# Substitutions in a minibinder against an Actinomycetota sensory transduction regulator

The target is a sensory transduction regulator from Actinomycetota, possibly a single domain of it.

Target sequence: MDEDLRTRARRALLDTLAAAELDVDEVGDDRWLTMLSGEWKRTIPLLLDLEERTLKVTSLLAGVPDEGHAEVYRILLHKNQRPLPVHFALDDEGDLILTGRVPLAAIDERAADELLGAVLTLSDETFNQVLRAGFASYLDVEQRWRAKNGMPPNPVGEPRHT

Starting binder: MELDVEKVYVDGDVLIVRGELANYKVGLNKEEKKIVLAKIDEKDYIVDDAVELSPENAKKLKKALEEVKKSLKNKEYKEVLSEFIEAAEEIASR

Here is the predicted structure of the unmutated complex.
């Protein structure tokens, strides 16, 4: 493997994260965790793992659904039709993730920025649909807790069109 | 109870507080400057009723949040932390 290619990809990735003013935590050798912020999914974890030939991308969307499994999986499979560098999947524990591997040769600052945008957009667009279909009981408990204590409702639980 | 704060995450307008013995979802009533805690499980699901933050625990929370805030770059997360810090300061003075 070309060490210059790996070094170039690392530099492009880290420069992109810094330009986006993201708080980055190095959680292992060439492994970084950061948080993106969406309109609907307010905290989007992004794990970046620089492997031998690829950059591995992982973002947790939600845990194993409590209910509505078939509808949740249908939503995610439908979203996977988009030609983006990441796609929805189940991890080994059945959690709902976005994942993908991007060849190091394809990684420059523009590609890294587009990768961040894809994770942000897919996660944010899909989160409410998944929560309503697979986590309705959880949303009810949280909304009751918020109402009881005088806090605004979690916007995820309310259908909205603007 | 005695609050133990090992790690804090911002999750929208609430906090996730990890401690040695328990984890909490932490909410803010801005009008009353009241902070409430709900015990959560390992999936971050609320599993117990809310407990209002005591003045003593507010001092601990404020200290922990100030440390997290000074190392963050994200403006929105810093604004959320500032709101909790302001409320915790008022609670600690009661």
């Amino acid at each position: 493997m070309d060490e210059d290619l790996r070094t170039r990809a690392r530099r492009a990735l880290l420069d992109t994260l810094a330009a986006a003013e993201l708080d980055v935590d190095e959680v292992g050798d060439d492994r970084w965790l950061t948080m993106l912020s969406g309109e609907w999914k307010r905290t989007i974890p992004l794990l970046l793992d620089l492997e031998e030939r690829t950059l591995k991308v992982t973002s947790l969307l939600a845990g194993v659904p409590d209910e509505g499994h078939a509808e949740v999986y249908r939503i995610l499979l439908h979203k996977n039709q988009r030609p983006l560098p990441v796609h929805f999947a189940l991890d080994d524990e059945g959690d709902l993730i976005l994942t993908g591997r991007v060849p190091l040769a394809a990684i420059d600052e523009r590609a890294a920025d587009e990768l961040l945008g894809a994770v942000l957009t897919l996660s944010d667009e899909t989160f409410n649909q998944v929560l309503r279909a697979g986590f309705a009981s959880y949303l009810d408990v949280e909304q009751r807790w918020r109402a009881k204590n005088g806090m605004p409702p979690n916007p995820v639980g309310e259908p909205r069109h603007t | 109870m005695e609050l133990d704060v090992e790690k804090v995450y911002v999750d929208g307008d609430v906090l996730i507080v990890r401690g040695e013995l328990a984890n909490y979802k932490v909410g803010l009533n801005k009008e009353e400057k009241k902070i409430v805690l709900a015990k959560i499980d390992e999936k971050d699901y609320i599993v117990d009723d809310a407990v209002e933050l005591s003045p003593e625990n507010a001092k601990k929370l404020k200290k922990a949040l100030e440390e997290v805030k000074k190392s963050l770059k994200n403006k929105e997360y810093k604004e959320v932390l500032s709101e909790f810090i302001e409320a915790a300061e008022e609670i600690a003075s009661r």

All structures and outcomes described here are computed predictions, with none measured by experiment.

1. Judged against the starting design, our current lead, D11F confers no predicted change in binding. Position 11, in the binder's first strand, only grazes target T43 as either aspartate or phenylalanine, so the ring seems to find little to cover.

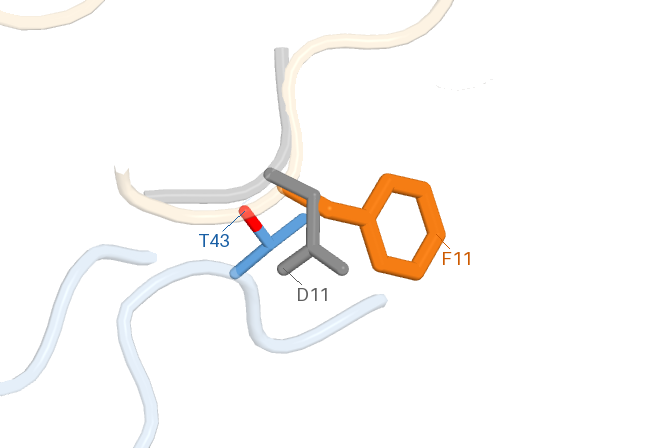
D11F beside target T43, with the old side chain gray, the new one orange and the target blue. In every panel, a dashed line is a polar contact in that particular model; some don't hold up in repeat predictions, and the text doesn't count them.

2. The complex bearing S71Q is predicted to be about as tight as the current lead's. Serine in the binder's first helix merely brushes target D23, and the longer glutamine does no more.

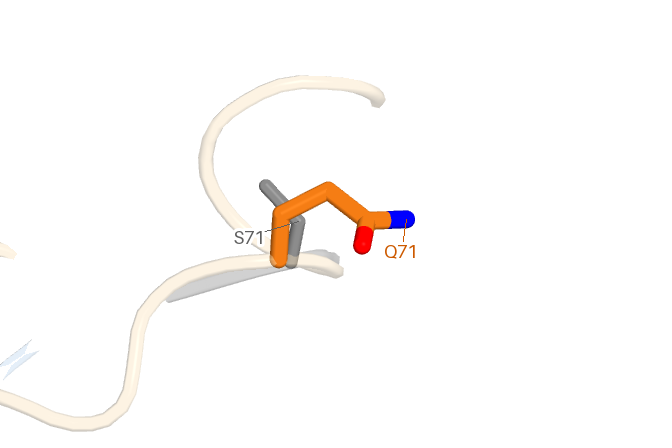
S71Q, with no target residue near enough to draw.

3. After Y77Q, the binder is expected to bind as before. The tyrosine, in the second helix, rests against target M35, whereas glutamine only skims target T43. Contacts elsewhere also lapse, including binder V10's backbone hydrogen bond to T43, apparently at little cost.

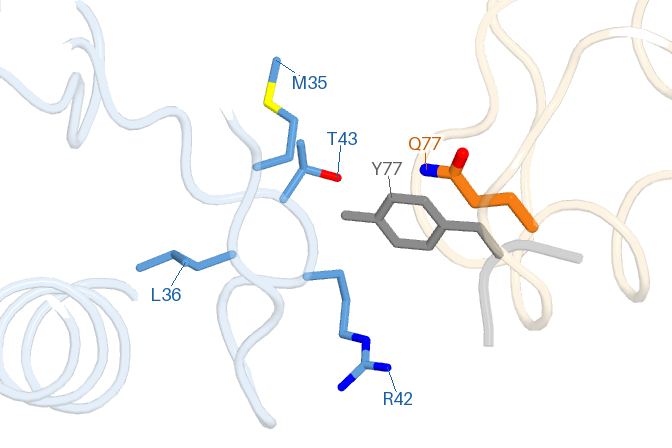
Y77Q with target M35, L36, R42 and T43.

4. N29Q is expected to leave binding as it is. Asparagine in the third strand hydrogen-bonds to the backbone of target N149 and lies against target G150. Glutamine keeps the amide group and the G150 contact but loses the bond, which thus looks dispensable here.

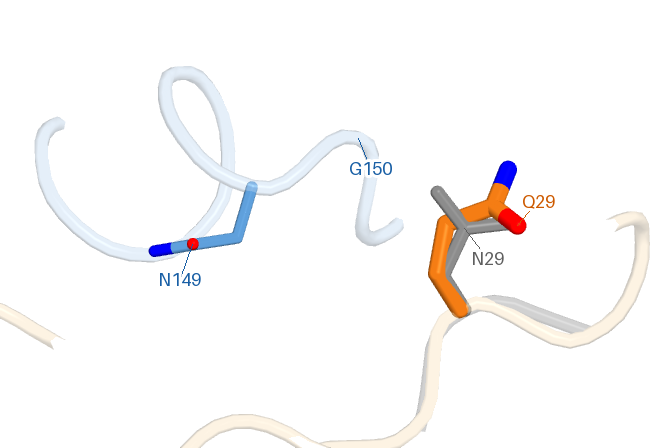
N29Q with target N149 and G150.

5. Relative to the current lead, L72H makes no real difference to predicted binding. This loop leucine leans on target D23, while histidine finds no stable partner. The backbone hydrogen bonds from binder K73 and N74 to D23 also disappear, as does V10's to target T43, suggesting that this region contributes modestly.

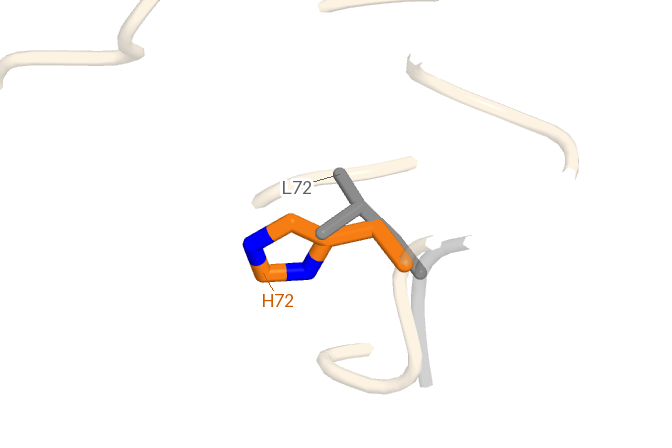
L72H, with the old binder laid onto the new pose and no target residue near enough to draw.

6. The complex bearing K43A is predicted to be far looser than the current lead's. This binder loop lysine only grazes target D66, yet the alanine mutant cannot be placed on the target with confidence. So slight a contact does not explain the loss, though a positive charge near an acidic residue may help position the binder.

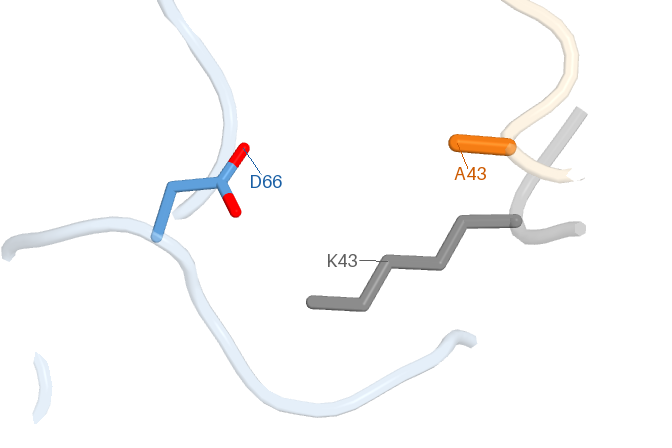
K43A near target D66, with the mutant laid onto the earlier design's pose.

7. After E76D, the binder is expected to bind much as it did. Glutamate in the second helix hydrogen-bonds to target S37 and forms a salt bridge with target R42. Aspartate, a carbon shorter, holds neither. Exposed polar pairs often yield little because water competes for both partners, which may apply here.

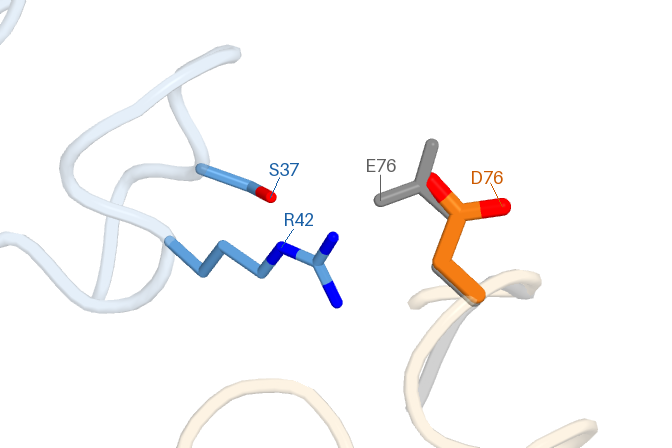
E76D with target S37 and R42.

8. L72E is expected to leave binding unchanged. Like histidine, glutamate gives up leucine's contact with target D23, and the same backbone hydrogen bonds vanish, though binder K73 now forms a salt bridge with D23. This loop seems to tolerate different arrangements.

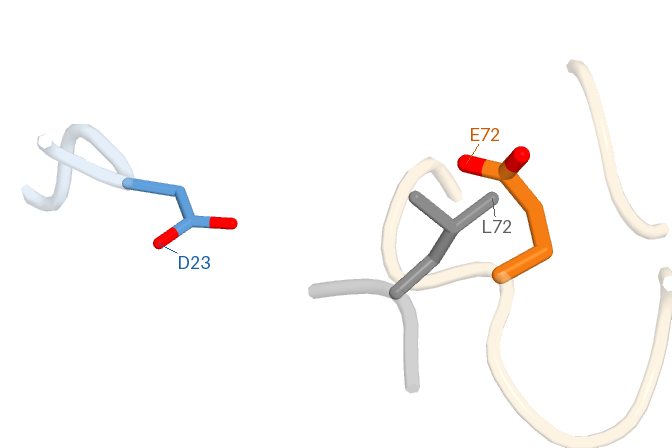
L72E with target D23.

9. Compared with the current lead, D11T confers no change in modelled binding. Threonine suits strands, but it too just brushes target T43. Binder L72 and Y77 lose their contacts with target D23 and M35 without evident penalty.

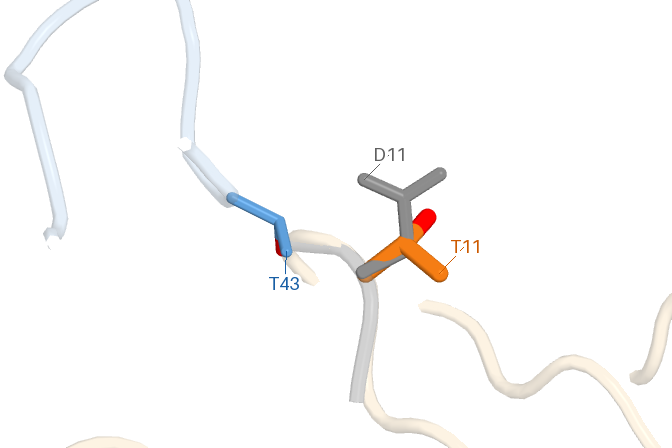
D11T with target T43.

10. The complex bearing Y45R is predicted to be tighter than the current lead's. The loop tyrosine hydrogen-bonds to target D66 and lies against both it and target Y138. Arginine keeps the Y138 contact and forms a salt bridge with D66, plausibly a better match for an acidic patch. Binder K43 and K7 gain salt bridges to target D95 and D25, and the backbone of binder I46 bonds to Y138, while binder K25 and E76 lose hydrogen bonds to target Y138 and S37. This mutant becomes the current lead.

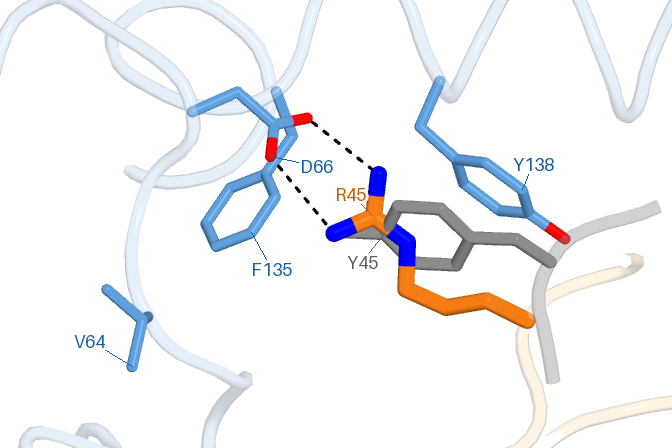
Y45R with target V64, D66, F135 and Y138.

11. After A38L, the binder is predicted to bind more loosely. Both side chains reach from the fourth strand to target W145, but with leucine present, binder V14 loses touch with that ring. The extra bulk probably crowds a snug pocket.

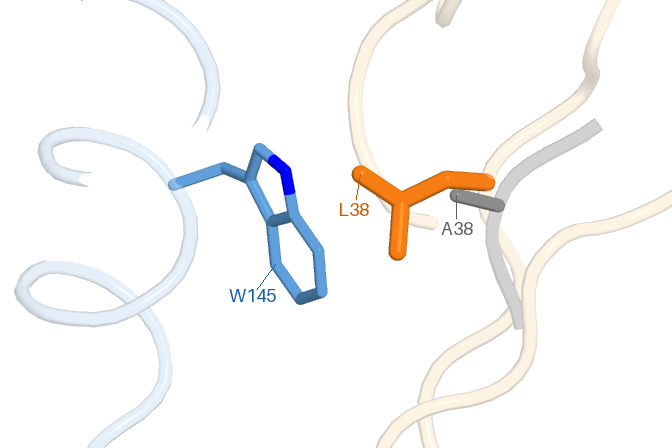
A38L with target W145.

12. R45D is expected to weaken binding greatly. Aspartate still touches target Y138, but the salt bridge to target D66 goes, along with binder I46's backbone hydrogen bond. A negative charge is presumably unwelcome near D66, and new contacts from binder K25 and I46 do not compensate.

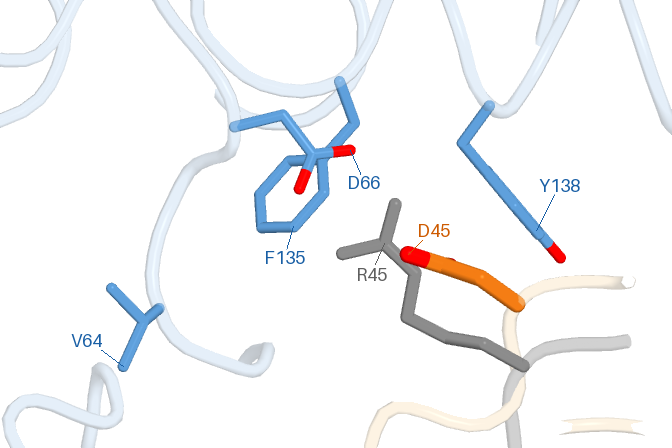
R45D with target V64, D66, F135 and Y138.

13. Judged against the current lead, Y77R confers improved predicted binding. In this lead, the tyrosine hydrogen-bonds to target S37. Arginine keeps that bond and adds one to the backbone of target L36, a job suited to its long reach and hydrogen-donating tip. Binder I46 gains contact with target V141, while binder K7's salt bridge lapses. The mutant, carrying Y45R and Y77R, becomes the current lead.

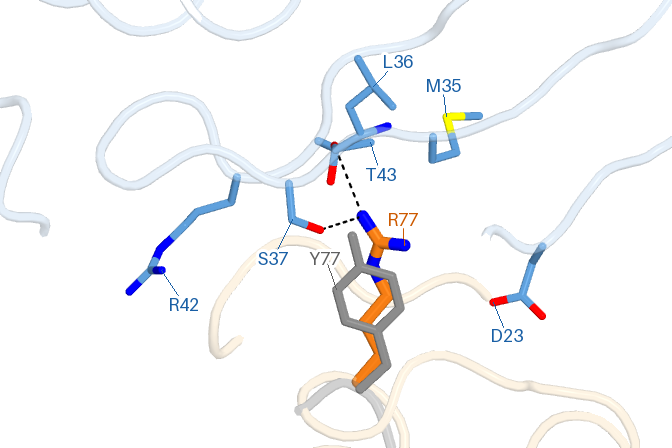
Y77R with target D23, M35, L36, S37, R42 and T43.

14. The complex bearing R45V is predicted to be much looser than the current lead's. Valine touches target Y138 but cannot pair with target D66, and binder I46 again loses its backbone hydrogen bond. Since valine is uncharged, repulsion alone is unlikely to explain the aspartate result: both mutants lack a long side chain that can bond to D66.

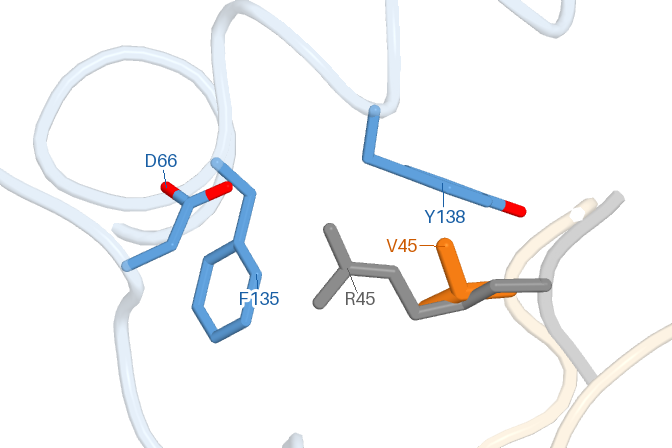
R45V with target D66, F135 and Y138.

15. After R77T, the binder is expected to bind less tightly. Threonine makes no lasting contact, forfeiting arginine's hydrogen bonds to target L36 and S37. With glutamine no better than tyrosine earlier, polarity alone seems insufficient, and reach probably matters.

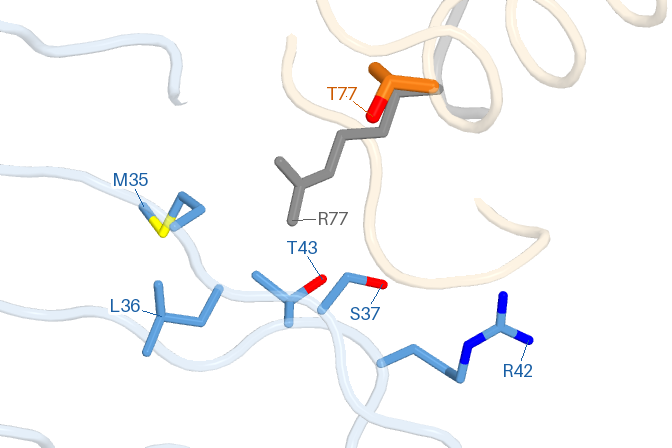
R77T with target M35, L36, S37, R42 and T43.

16. V14A is expected to weaken binding. Valine in the second strand sits against target W145, and alanine falls short, probably leaving a gap beside the ring. Binder K25 also ends up near the like-charged target R146, which may add to the cost.

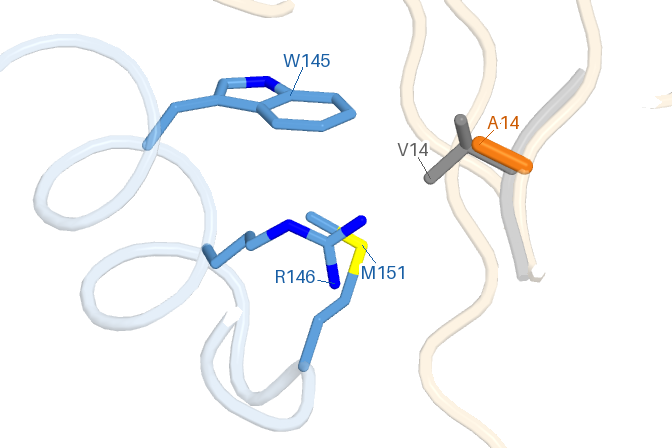
V14A with target W145, R146 and M151.

17. Relative to the current lead, L28W leaves predicted binding about the same. Leucine and tryptophan at this third-strand position both only skim target M151, so the added bulk seems to bury little. Binder N29 picks up a contact with target N149, to no clear effect.

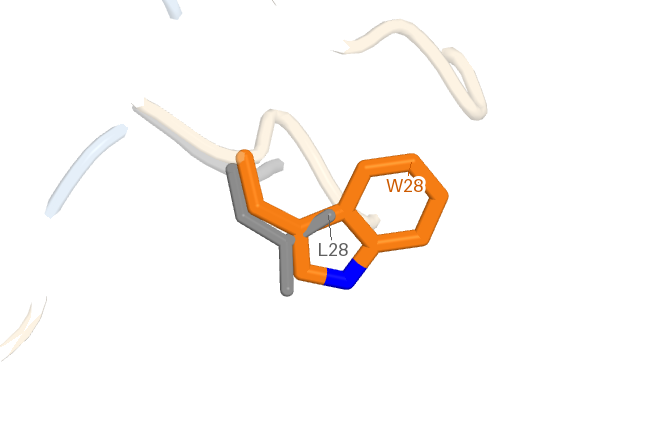
L28W, with no target residue near enough to draw.

18. The complex bearing N29L is predicted to be far looser than the current lead's. Leucine trades the hydrogen bond to target N149's backbone for contact with N149 and target M151. Glutamine lost that bond harmlessly, albeit in the starting design, so the bond alone is a doubtful explanation. A branched, nonpolar side chain may simply fit poorly beside this polar backbone.

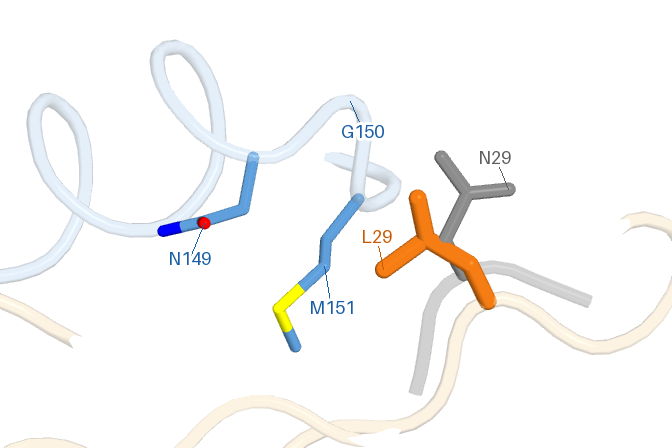
N29L with target N149, G150 and M151.

The best design overall carries Y45R and Y77R. It is predicted to bind far better than the starting design, with a confidently modelled interface.

Final binder: MELDVEKVYVDGDVLIVRGELANYKVGLNKEEKKIVLAKIDEKDRIVDDAVELSPENAKKLKKALEEVKKSLKNKERKEVLSEFIEAAEEIASR

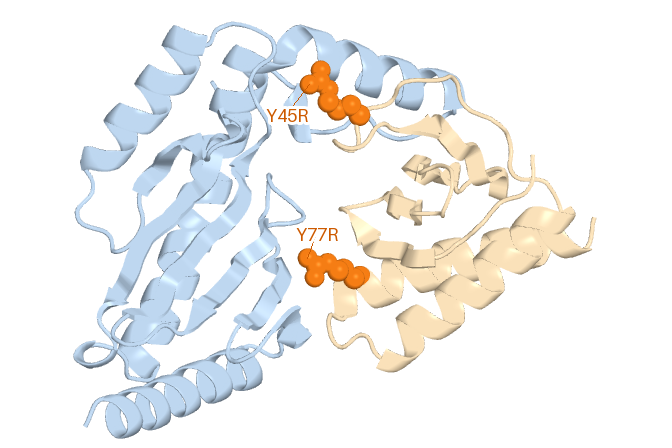
The final complex, with the target pale blue, the binder pale orange and the side chains that differ from the start as orange spheres.

The predictions favor a close nonpolar fit around target W145, supplied by binder V14, V36, A38 and I46 together with K25. Size matters in both directions: keep valine over alanine at 14, and alanine over leucine at 38. Binder D13, K25 and D49 flank this core with salt bridges to target R146, E142 and K148, though these positions are untested.

At the target's acidic D66 and D95, the predictions favor long, positive side chains: arginine at binder position 45, which also lies against target Y138, and lysine at 43. Avoid short or acidic residues at 45 and alanine at 43. Arginine is also preferred at binder position 77, where it reaches target L36 and S37, and position 29 is best kept a polar amide rather than leucine. The substitutions tried at binder positions 11, 28, 71, 72 and 76 barely alter predicted binding, so these look like the more forgiving sites.